Serine acetyltransferase and a two-helix minibinder: notes on the interface

The binder covered a largely greasy surface near the start of the target chain, where several helices pack side by side, with a few charged and polar groups around the edge. The target was bacterial serine acetyltransferase, possibly a single domain of it, an enzyme that helps make cysteine from serine. The binder was a minibinder of 78 residues.

Target sequence: MIKGIVEDIDTALAKDPAARNRLEVLLTYPGLHAVWGHRISHFLWRINLKLIARIHSNLVRSTTGIEIHPAAKIGRRFFIDHGMGVVIGATAVVGDDVMIYHDVTLGAKSGGTGKRHPTIGNNVVIGAGARIIGDITVGDGAKVSANMVVSRSVPASTSVDSSEFFAI
Starting binder sequence: HEKEREKELRHEIAEFIIQALFTGQYMARKLAEQLLEKAESDDPKDAELLRAIAKQLLKLSKKLAAAGFKLMAKMMND

The predicted pose of the binder on its target:
Amino acid sequence: MIKGIVEDIDTALAKDPAARNRLEVLLTYPGLHAVWGHRISHFLWRINLKLIARIHSNLVRSTTGIEIHPAAKIGRRFFIDHGMGVVIGATAVVGDDVMIYHDVTLGAKSGGTGKRHPTIGNNVVIGAGARIIGDITVGDGAKVSANMVVSRSVPASTSVDSSEFFAI
Amino acid sequence: HEKEREKELRHEIAEFIIQALFTGQYMARKLAEQLLEKAESDDPKDAELLRAIAKQLLKLSKKLAAAGFKLMAKMMND
Repeated sequence: MIKGIVEDIDTALAKDPAARNRLEVLLTYPGLHAVWGHRISHFLWRINLKLIARIHSNLVRSTTGIEIHPAAKIGRRFFIDHGMGVVIGATAVVGDDVMIYHDVTLGAKSGGTGKRHPTIGNNVVIGAGARIIGDITVGDGAKVSANMVVSRSVPASTSVDSSEFFAI
Repeated sequence: HEKEREKELRHEIAEFIIQALFTGQYMARKLAEQLLEKAESDDPKDAELLRAIAKQLLKLSKKLAAAGFKLMAKMMND
């Protein structure tokens, strides 16, 4: 059974009111193809074909507008709406049932090795243009408003719509 | 049992291949669209080449989609 394929398509239908049918999502949705393309890049990365994984990831970025580093760990039913300008860094971890909009960054504060990108819990929604920066956790069910800069961990079920969550 | 584990593996492999086929379809089509946009340049020789390459990429895109649908149909009957 091809449950994973149908699950991803139906997630887009459920989360995007503008989606008309499964065929439209399957053939034209950049967020769907960025996620599927990433699963290929991630597999290549895991079997140590890192240069090939990076090349493939760059092709996916060029055609979708969505950059997901091959090492990033992405959960199930991840929906990226619109997608242009999304960047997800190498040590990012994204849980299940997460939705993000275009121009969202899951980034690091500074260079270095090891875990330095955010961990996004389950059922999180991140608004367009938000910048989630550093080795921080966005708790399950949290919501981050558009254009927020978040550099401190967000408790579960919390809505971020003020500057109190971003600091240096 | 091992028979059910083998069926699960076949379906996991098929899902991976289907995702690759449709992602490939999407990438080939988007690249072709980018080349056609660039073909609006003033140099006729460059535009002719770009359109020819884009035409082949669109052909490849259709083949990849067809293969994707075929494999999906096969797995729905498995």

On the target, Ile2 and Ile5 formed one greasy area, Leu23, Leu26, Leu27 and Trp36 a second, Ile40 and Phe43 a third, and Leu59, Val60 and Thr63 a fourth. His33, Arg39 and exposed backbone at residues 1 to 4 offered polar partners. The binder's first helix supplied most of the contacts, and its second helix added Phe69, Met72 and Met75. Both the structures and the effects on binding described here are computed, the effects being judged from how a structure prediction model rated each interface; nothing was measured. Each variant was compared with the template, meaning the best design up to that point.

The first variant carried p.Phe16Tyr, in the first helix. Phe16 lay against the target's Ile40 and Phe43. Here p.Phe16Tyr was predicted to keep binding about steady, and the template was left unchanged. Tyr16 made only light contact with Arg39, Ile40 and Phe43. Keeping the aromatic ring probably preserved most of what mattered, with the added hydroxyl tolerated at the edge.

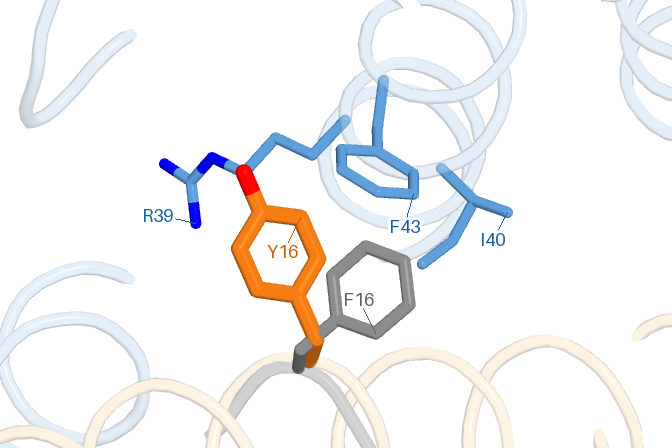
p.Phe16Tyr in close-up, with the old side chain in gray, the new one in orange and the target's Arg39, Ile40 and Phe43 in blue. Throughout, dashed lines are the polar contacts of just the one model drawn; the discussion ignores those that don't recur across predictions.

Next came p.Glu15Arg, one position earlier. Glu15 touched the target's Ile2 and Ile5, and its side chain hydrogen-bonded to the backbone of Lys3 and Gly4. The mutation appeared strongly detrimental to binding in the model, so the template stood. No reliable placement emerged for Arg15, so its contacts can't be read. A likely factor is charge: an acid was swapped for a base close to the target's Lys3.

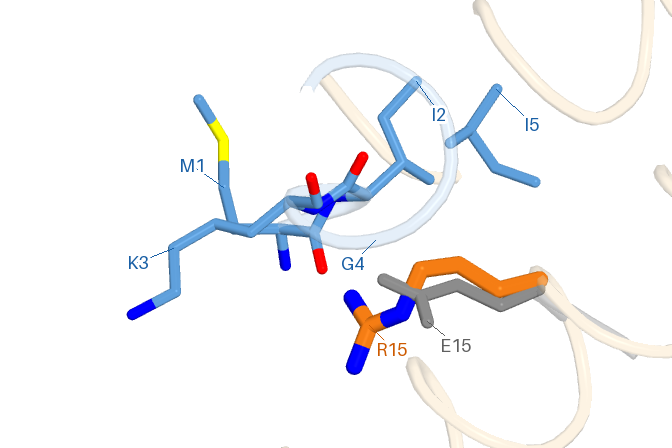
p.Glu15Arg, laid onto the earlier design's pose, near the target's Met1, Ile2, Lys3, Gly4 and Ile5.

The p.Tyr26Val variant altered a first-helix residue that sat against the target's Thr28, Pro30, His33 and Thr64. According to the prediction, p.Tyr26Val made the binder far worse at holding the target, and it was not carried forward. The model gave no dependable position for Val26. Valine is much smaller and has neither ring nor hydroxyl, so it probably could not fill the same space.

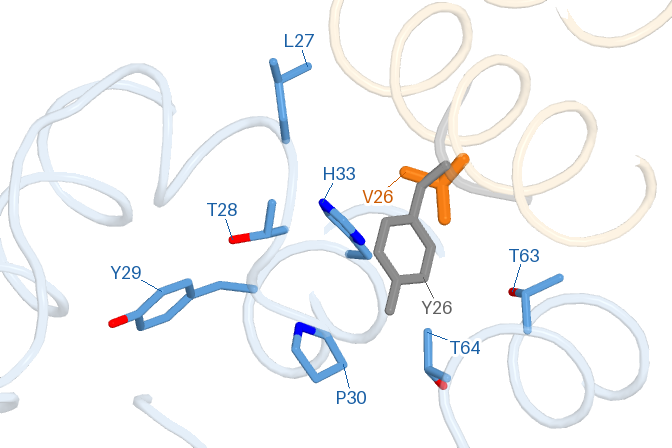
p.Tyr26Val beside the target's Leu27, Thr28, Tyr29, Pro30, His33, Thr63 and Thr64.

In the p.Thr23Asp variant, the original threonine had made light contact with the target's His33, Trp36 and Gly37. By the model's reckoning, this was a much weaker binder than the template, which stayed in place. Asp23 hydrogen-bonded to the target's His56, while Glu15 lost its contact with Ile2 and exchanged its bond to the Lys3 backbone for one to Ile5. The new negative charge may have cost more than the added bond returned.

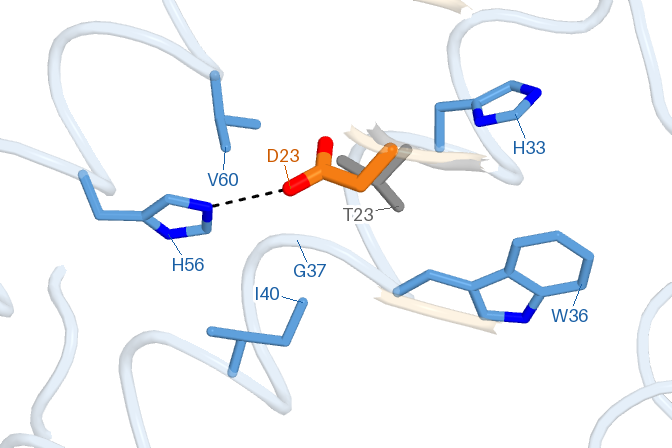
p.Thr23Asp with the target's His33, Trp36, Gly37, Ile40, His56 and Val60.

The same threonine was then changed by p.Thr23Ala, again replacing light contacts with His33, Trp36 and Gly37. The interface score for p.Thr23Ala against the target was likely far worse than the template's, and the mutation was dropped. Ala23 had no trustworthy pose. Alanine lacks the hydroxyl, which may have mattered, though such light contacts don't account for so large a drop.

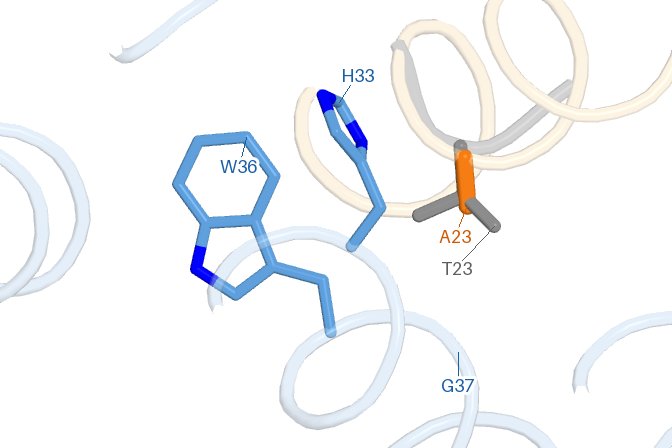
p.Thr23Ala, laid onto the earlier design's pose, near the target's His33, Trp36 and Gly37.

A third change at this site, p.Thr23Ser, kept the hydroxyl but removed threonine's methyl group, which left less to reach His33, Trp36 and Gly37. The predicted affinity of the p.Thr23Ser variant, set against the template, came out far behind, so the template did not move. Ser23 still brushed His33 and Gly37 but no longer Trp36, and Glu15 again bonded to the Ile5 backbone instead of Lys3. The missing methyl is the plainest suspect.

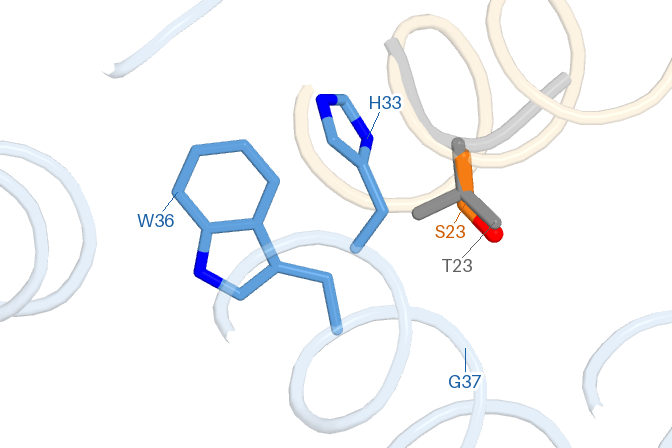
p.Thr23Ser beside the target's His33, Trp36 and Gly37.

The p.Asp46Phe mutation lay near the start of the second helix, where Asp46 had no steady contact with the target. Here p.Asp46Phe was predicted to raise binding, and the variant became the new template. Phe46 had no steady target contact either, so the interface doesn't explain the gain. An effect within the binder itself is possible, but the contacts can't show it.

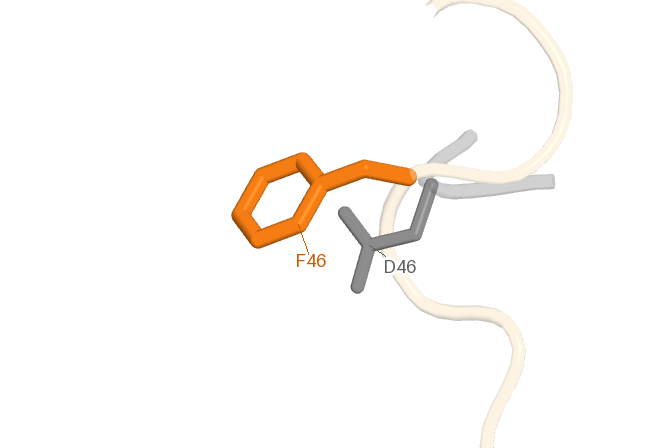
p.Asp46Phe, with no target residue close enough to be drawn.

With Phe46 now in the template, p.Phe22Lys replaced a first-helix ring that rested on the target's Leu26 and Trp36, in a residue whose backbone hydrogen-bonded to His33. The mutation appeared highly detrimental to binding in the model, and the template was kept. Lys22 could not be placed with confidence. A charged side chain is a poor match for such a greasy site, which probably explains much of the loss.

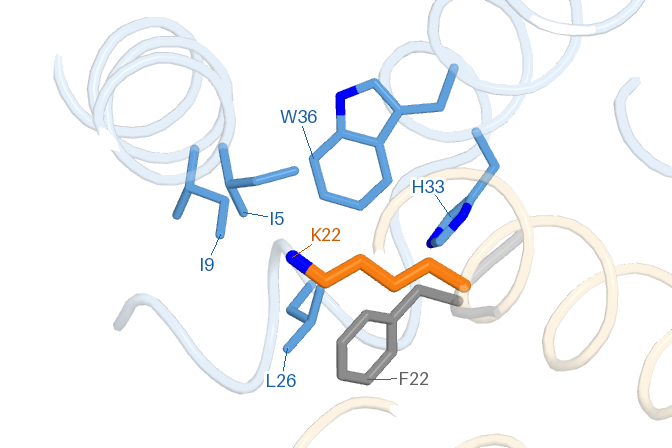
p.Phe22Lys, laid onto the earlier design's pose, near the target's Ile5, Ile9, Leu26, His33 and Trp36.

Gln19, the site of p.Gln19Tyr, touched the target's Ile5 and Trp36 and hydrogen-bonded to Arg39. According to the prediction, p.Gln19Tyr made the binder far worse at holding the target, so the glutamine stayed. Tyr19 kept all of those contacts and also lay against Arg39, but neighboring Ala20 lost its contact with Ile40. The bulkier side chain may have disturbed the fit around it.

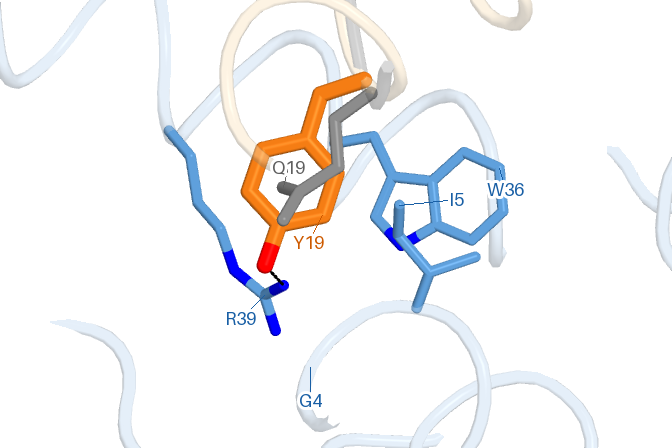
p.Gln19Tyr with the target's Gly4, Ile5, Trp36 and Arg39.

On the second helix, p.Met72Gln changed a residue that had touched the target's Ile2 in the starting design but had no steady contact in the template. By the model's reckoning, the variant was a much weaker binder than the template, and it went no further. Gln72 had no settled position. Glutamine is more polar than methionine, which may suit this greasy edge poorly, but the contacts leave the size of the loss unexplained.

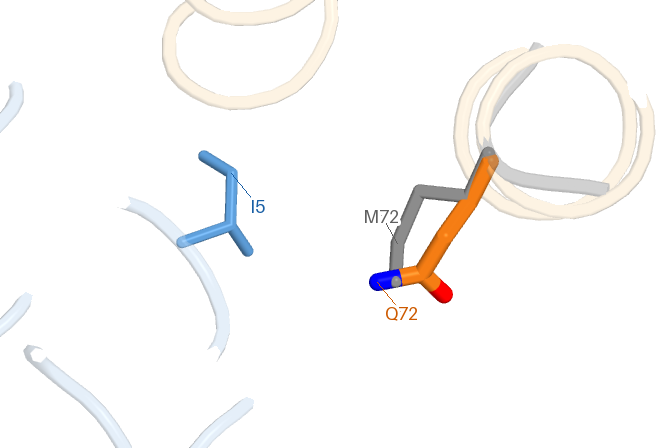
p.Met72Gln, laid onto the earlier design's pose, near the target's Ile5.

The p.Tyr26Phe variant returned to the tyrosine against Thr28, Pro30, His33 and Thr64, removing only its hydroxyl. The interface score for p.Tyr26Phe against the target was likely far worse than the template's, so Tyr26 was retained. Phe26 touched the same four residues. The hydroxyl therefore seems to matter, although the listed contacts don't reveal what it did.

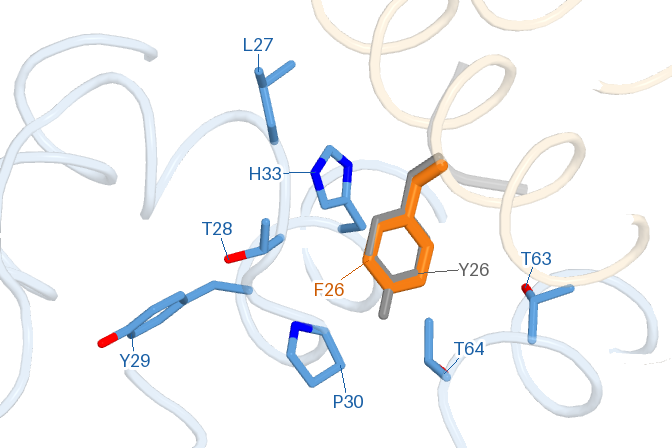
p.Tyr26Phe beside the target's Leu27, Thr28, Tyr29, Pro30, His33, Thr63 and Thr64.

With p.Tyr26Ser, the same tyrosine gave way to a small side chain that has a hydroxyl but no ring. The predicted affinity of the p.Tyr26Ser variant, set against the template, came out far behind, and the template remained. The model found no firm pose for Ser26. Serine is probably too short to replace the tyrosine's broad contact with Thr28, Pro30, His33 and Thr64.

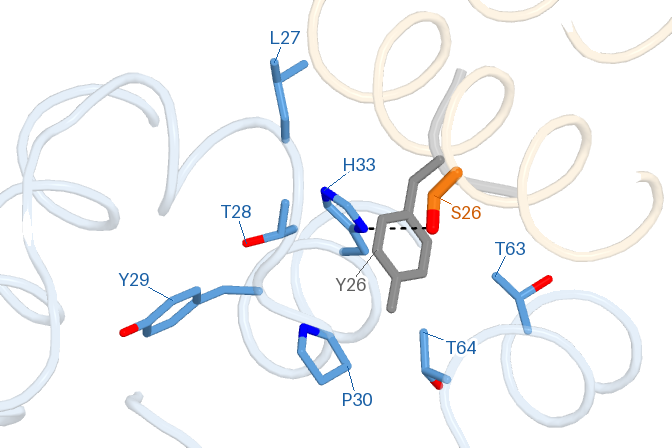
p.Tyr26Ser near the target's Leu27, Thr28, Tyr29, Pro30, His33, Thr63 and Thr64.

The p.Phe69Met mutation changed a second-helix ring that lay against the target's Leu23 and Leu26. Here p.Phe69Met was predicted to lower binding, and the template was unchanged. Met69 touched Leu23 and Leu27 instead. The side chains of Thr23 and Gln25 gained hydrogen bonds to the backbone of Gly37 and Leu27, respectively, yet these did not make up the difference. Loss of the aromatic ring is a likely cause.

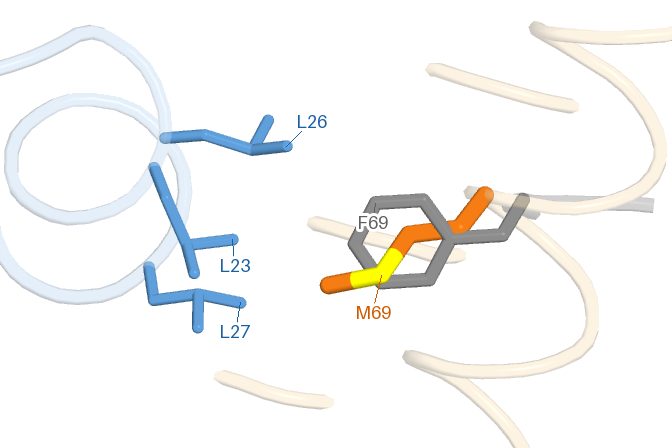
p.Phe69Met with the target's Leu23, Leu26 and Leu27.

Another change to the tyrosine facing Thr28, Pro30, His33 and Thr64 was p.Tyr26Arg, which introduced a long, charged side chain. The mutation appeared severely detrimental to binding in the model, and it was not kept. Arg26 hydrogen-bonded to His33 and to the backbone of Thr28 and Thr63, and it touched Pro30, His33, Thr63 and Thr64. Elsewhere, the Phe22 backbone lost its bond to His33 and Gln34 its bond to the Ser62 backbone. More polar contacts evidently did not replace the uncharged ring.

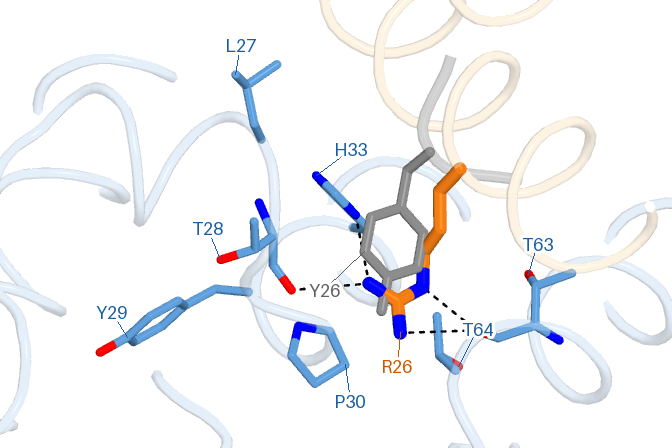
p.Tyr26Arg beside the target's Leu27, Thr28, Tyr29, Pro30, His33, Thr63 and Thr64.

Met27, altered by p.Met27Leu, reached the target's Leu59, Val60 and Thr63. According to the prediction, p.Met27Leu made the binder far worse at holding the target, so the methionine stayed. Leu27 in the binder touched the same three residues, while the Phe22 backbone lost its bond to His33. Leucine is also greasy but shorter and branched, so shape may be involved; the contacts alone don't explain the drop.

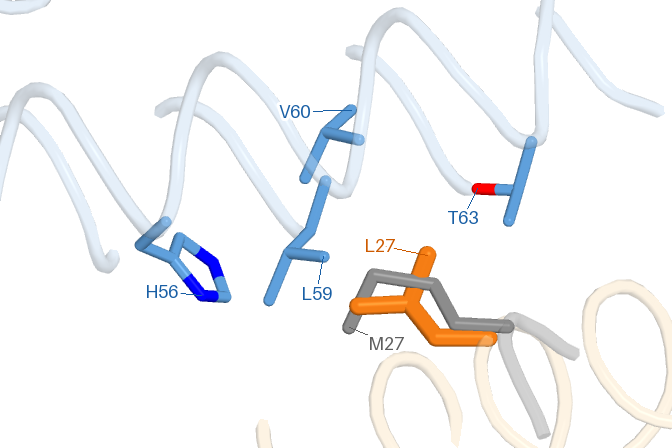
p.Met27Leu near the target's His56, Leu59, Val60 and Thr63.

The p.Phe22Met variant tested a greasy, non-aromatic side chain in place of the ring on Leu26 and Trp36. By the model's reckoning, it was a weaker binder than the template, which was retained. Met22 kept both contacts and the backbone bond to His33, and Thr23 gained a side-chain bond to the Gly37 backbone. With so much preserved, the missing aromatic ring is the likeliest reason.

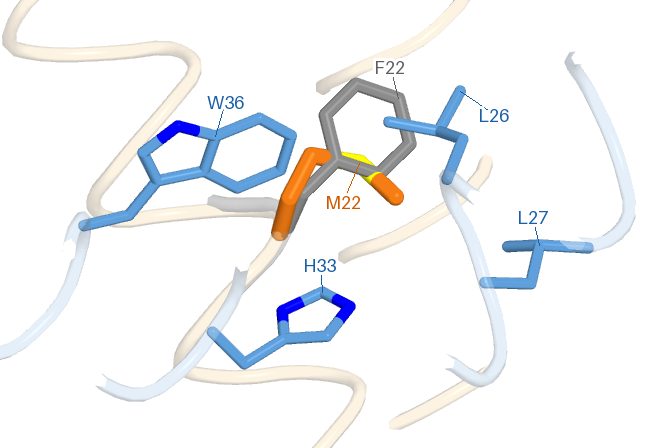
p.Phe22Met with the target's Leu26, Leu27, His33 and Trp36.

With p.Glu15Asp, the acid at position 15 was shortened but kept its charge. In the template, Glu15 touched Ile2 and Ile5 and hydrogen-bonded to the Gly4 backbone. The interface score for p.Glu15Asp against the target was likely about equal to the template's, so the glutamate was kept. Asp15 touched Ile2, Gly4 and Ile5 and bonded to the backbone of Gly4 and Ile5. The retained negative charge probably accounts for the tolerance.

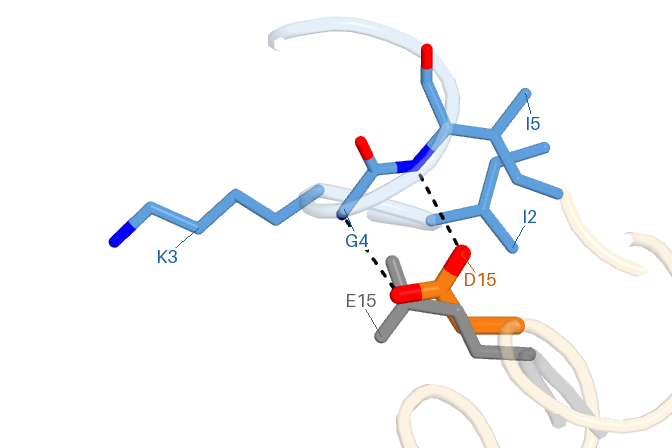
p.Glu15Asp beside the target's Ile2, Lys3, Gly4 and Ile5.

The p.Gln25Met mutation replaced a polar first-helix residue that only grazed the target's Leu26, Leu27 and His33. The predicted affinity of the p.Gln25Met variant, set against the template, came out ahead, and it became the new template. Met25 settled against Leu27, even as the Phe22 backbone lost its bond to His33 and Phe69 its contact with Leu23. A greasy side chain probably suits this leucine-rich area better than a polar one.

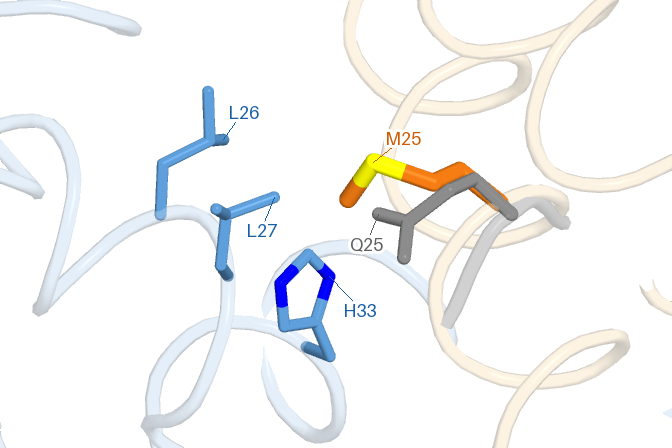
p.Gln25Met with the target's Leu26, Leu27 and His33.

The best design overall was this last template, which combined p.Asp46Phe and p.Gln25Met and was predicted to bind better than the starting design.

Final binder sequence: HEKEREKELRHEIAEFIIQALFTGMYMARKLAEQLLEKAESDDPKFAELLRAIAKQLLKLSKKLAAAGFKLMAKMMND

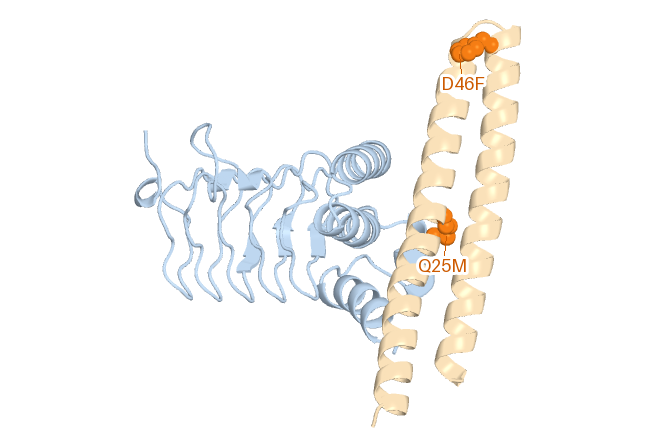
The whole final complex, with the target in pale blue, the binder in pale orange and the side chains that differ from the start as orange spheres.

For this target, the predictions favor a binder whose first helix carries most of the interface. Position 26 was the most demanding: tyrosine was preferred over valine, phenylalanine, serine and arginine, which suggests that ring and hydroxyl are both needed. Position 22 favored phenylalanine against Leu26 and Trp36; methionine was worse and lysine far worse. Position 25, beside Leu27, favored methionine over glutamine, and position 69 favored phenylalanine over methionine. Position 15 favored an acid near the exposed backbone of residues 3 to 5, with glutamate and aspartate about equal and arginine far worse. Position 16 accepted either phenylalanine or tyrosine.

Some preferences were clear in outcome but not in cause. Threonine at 23 outdid aspartate, alanine and serine, so its hydroxyl and methyl may both count. Glutamine at 19, methionine at 27 and methionine at 72 were each favored over the single alternative tried. Phenylalanine at 46 was favored without touching the target. The predictions advise against placing charge among the target's leucines, trimming Tyr26, or judging a mutation by its contacts alone, since several variants kept or gained contacts and were still expected to bind less well.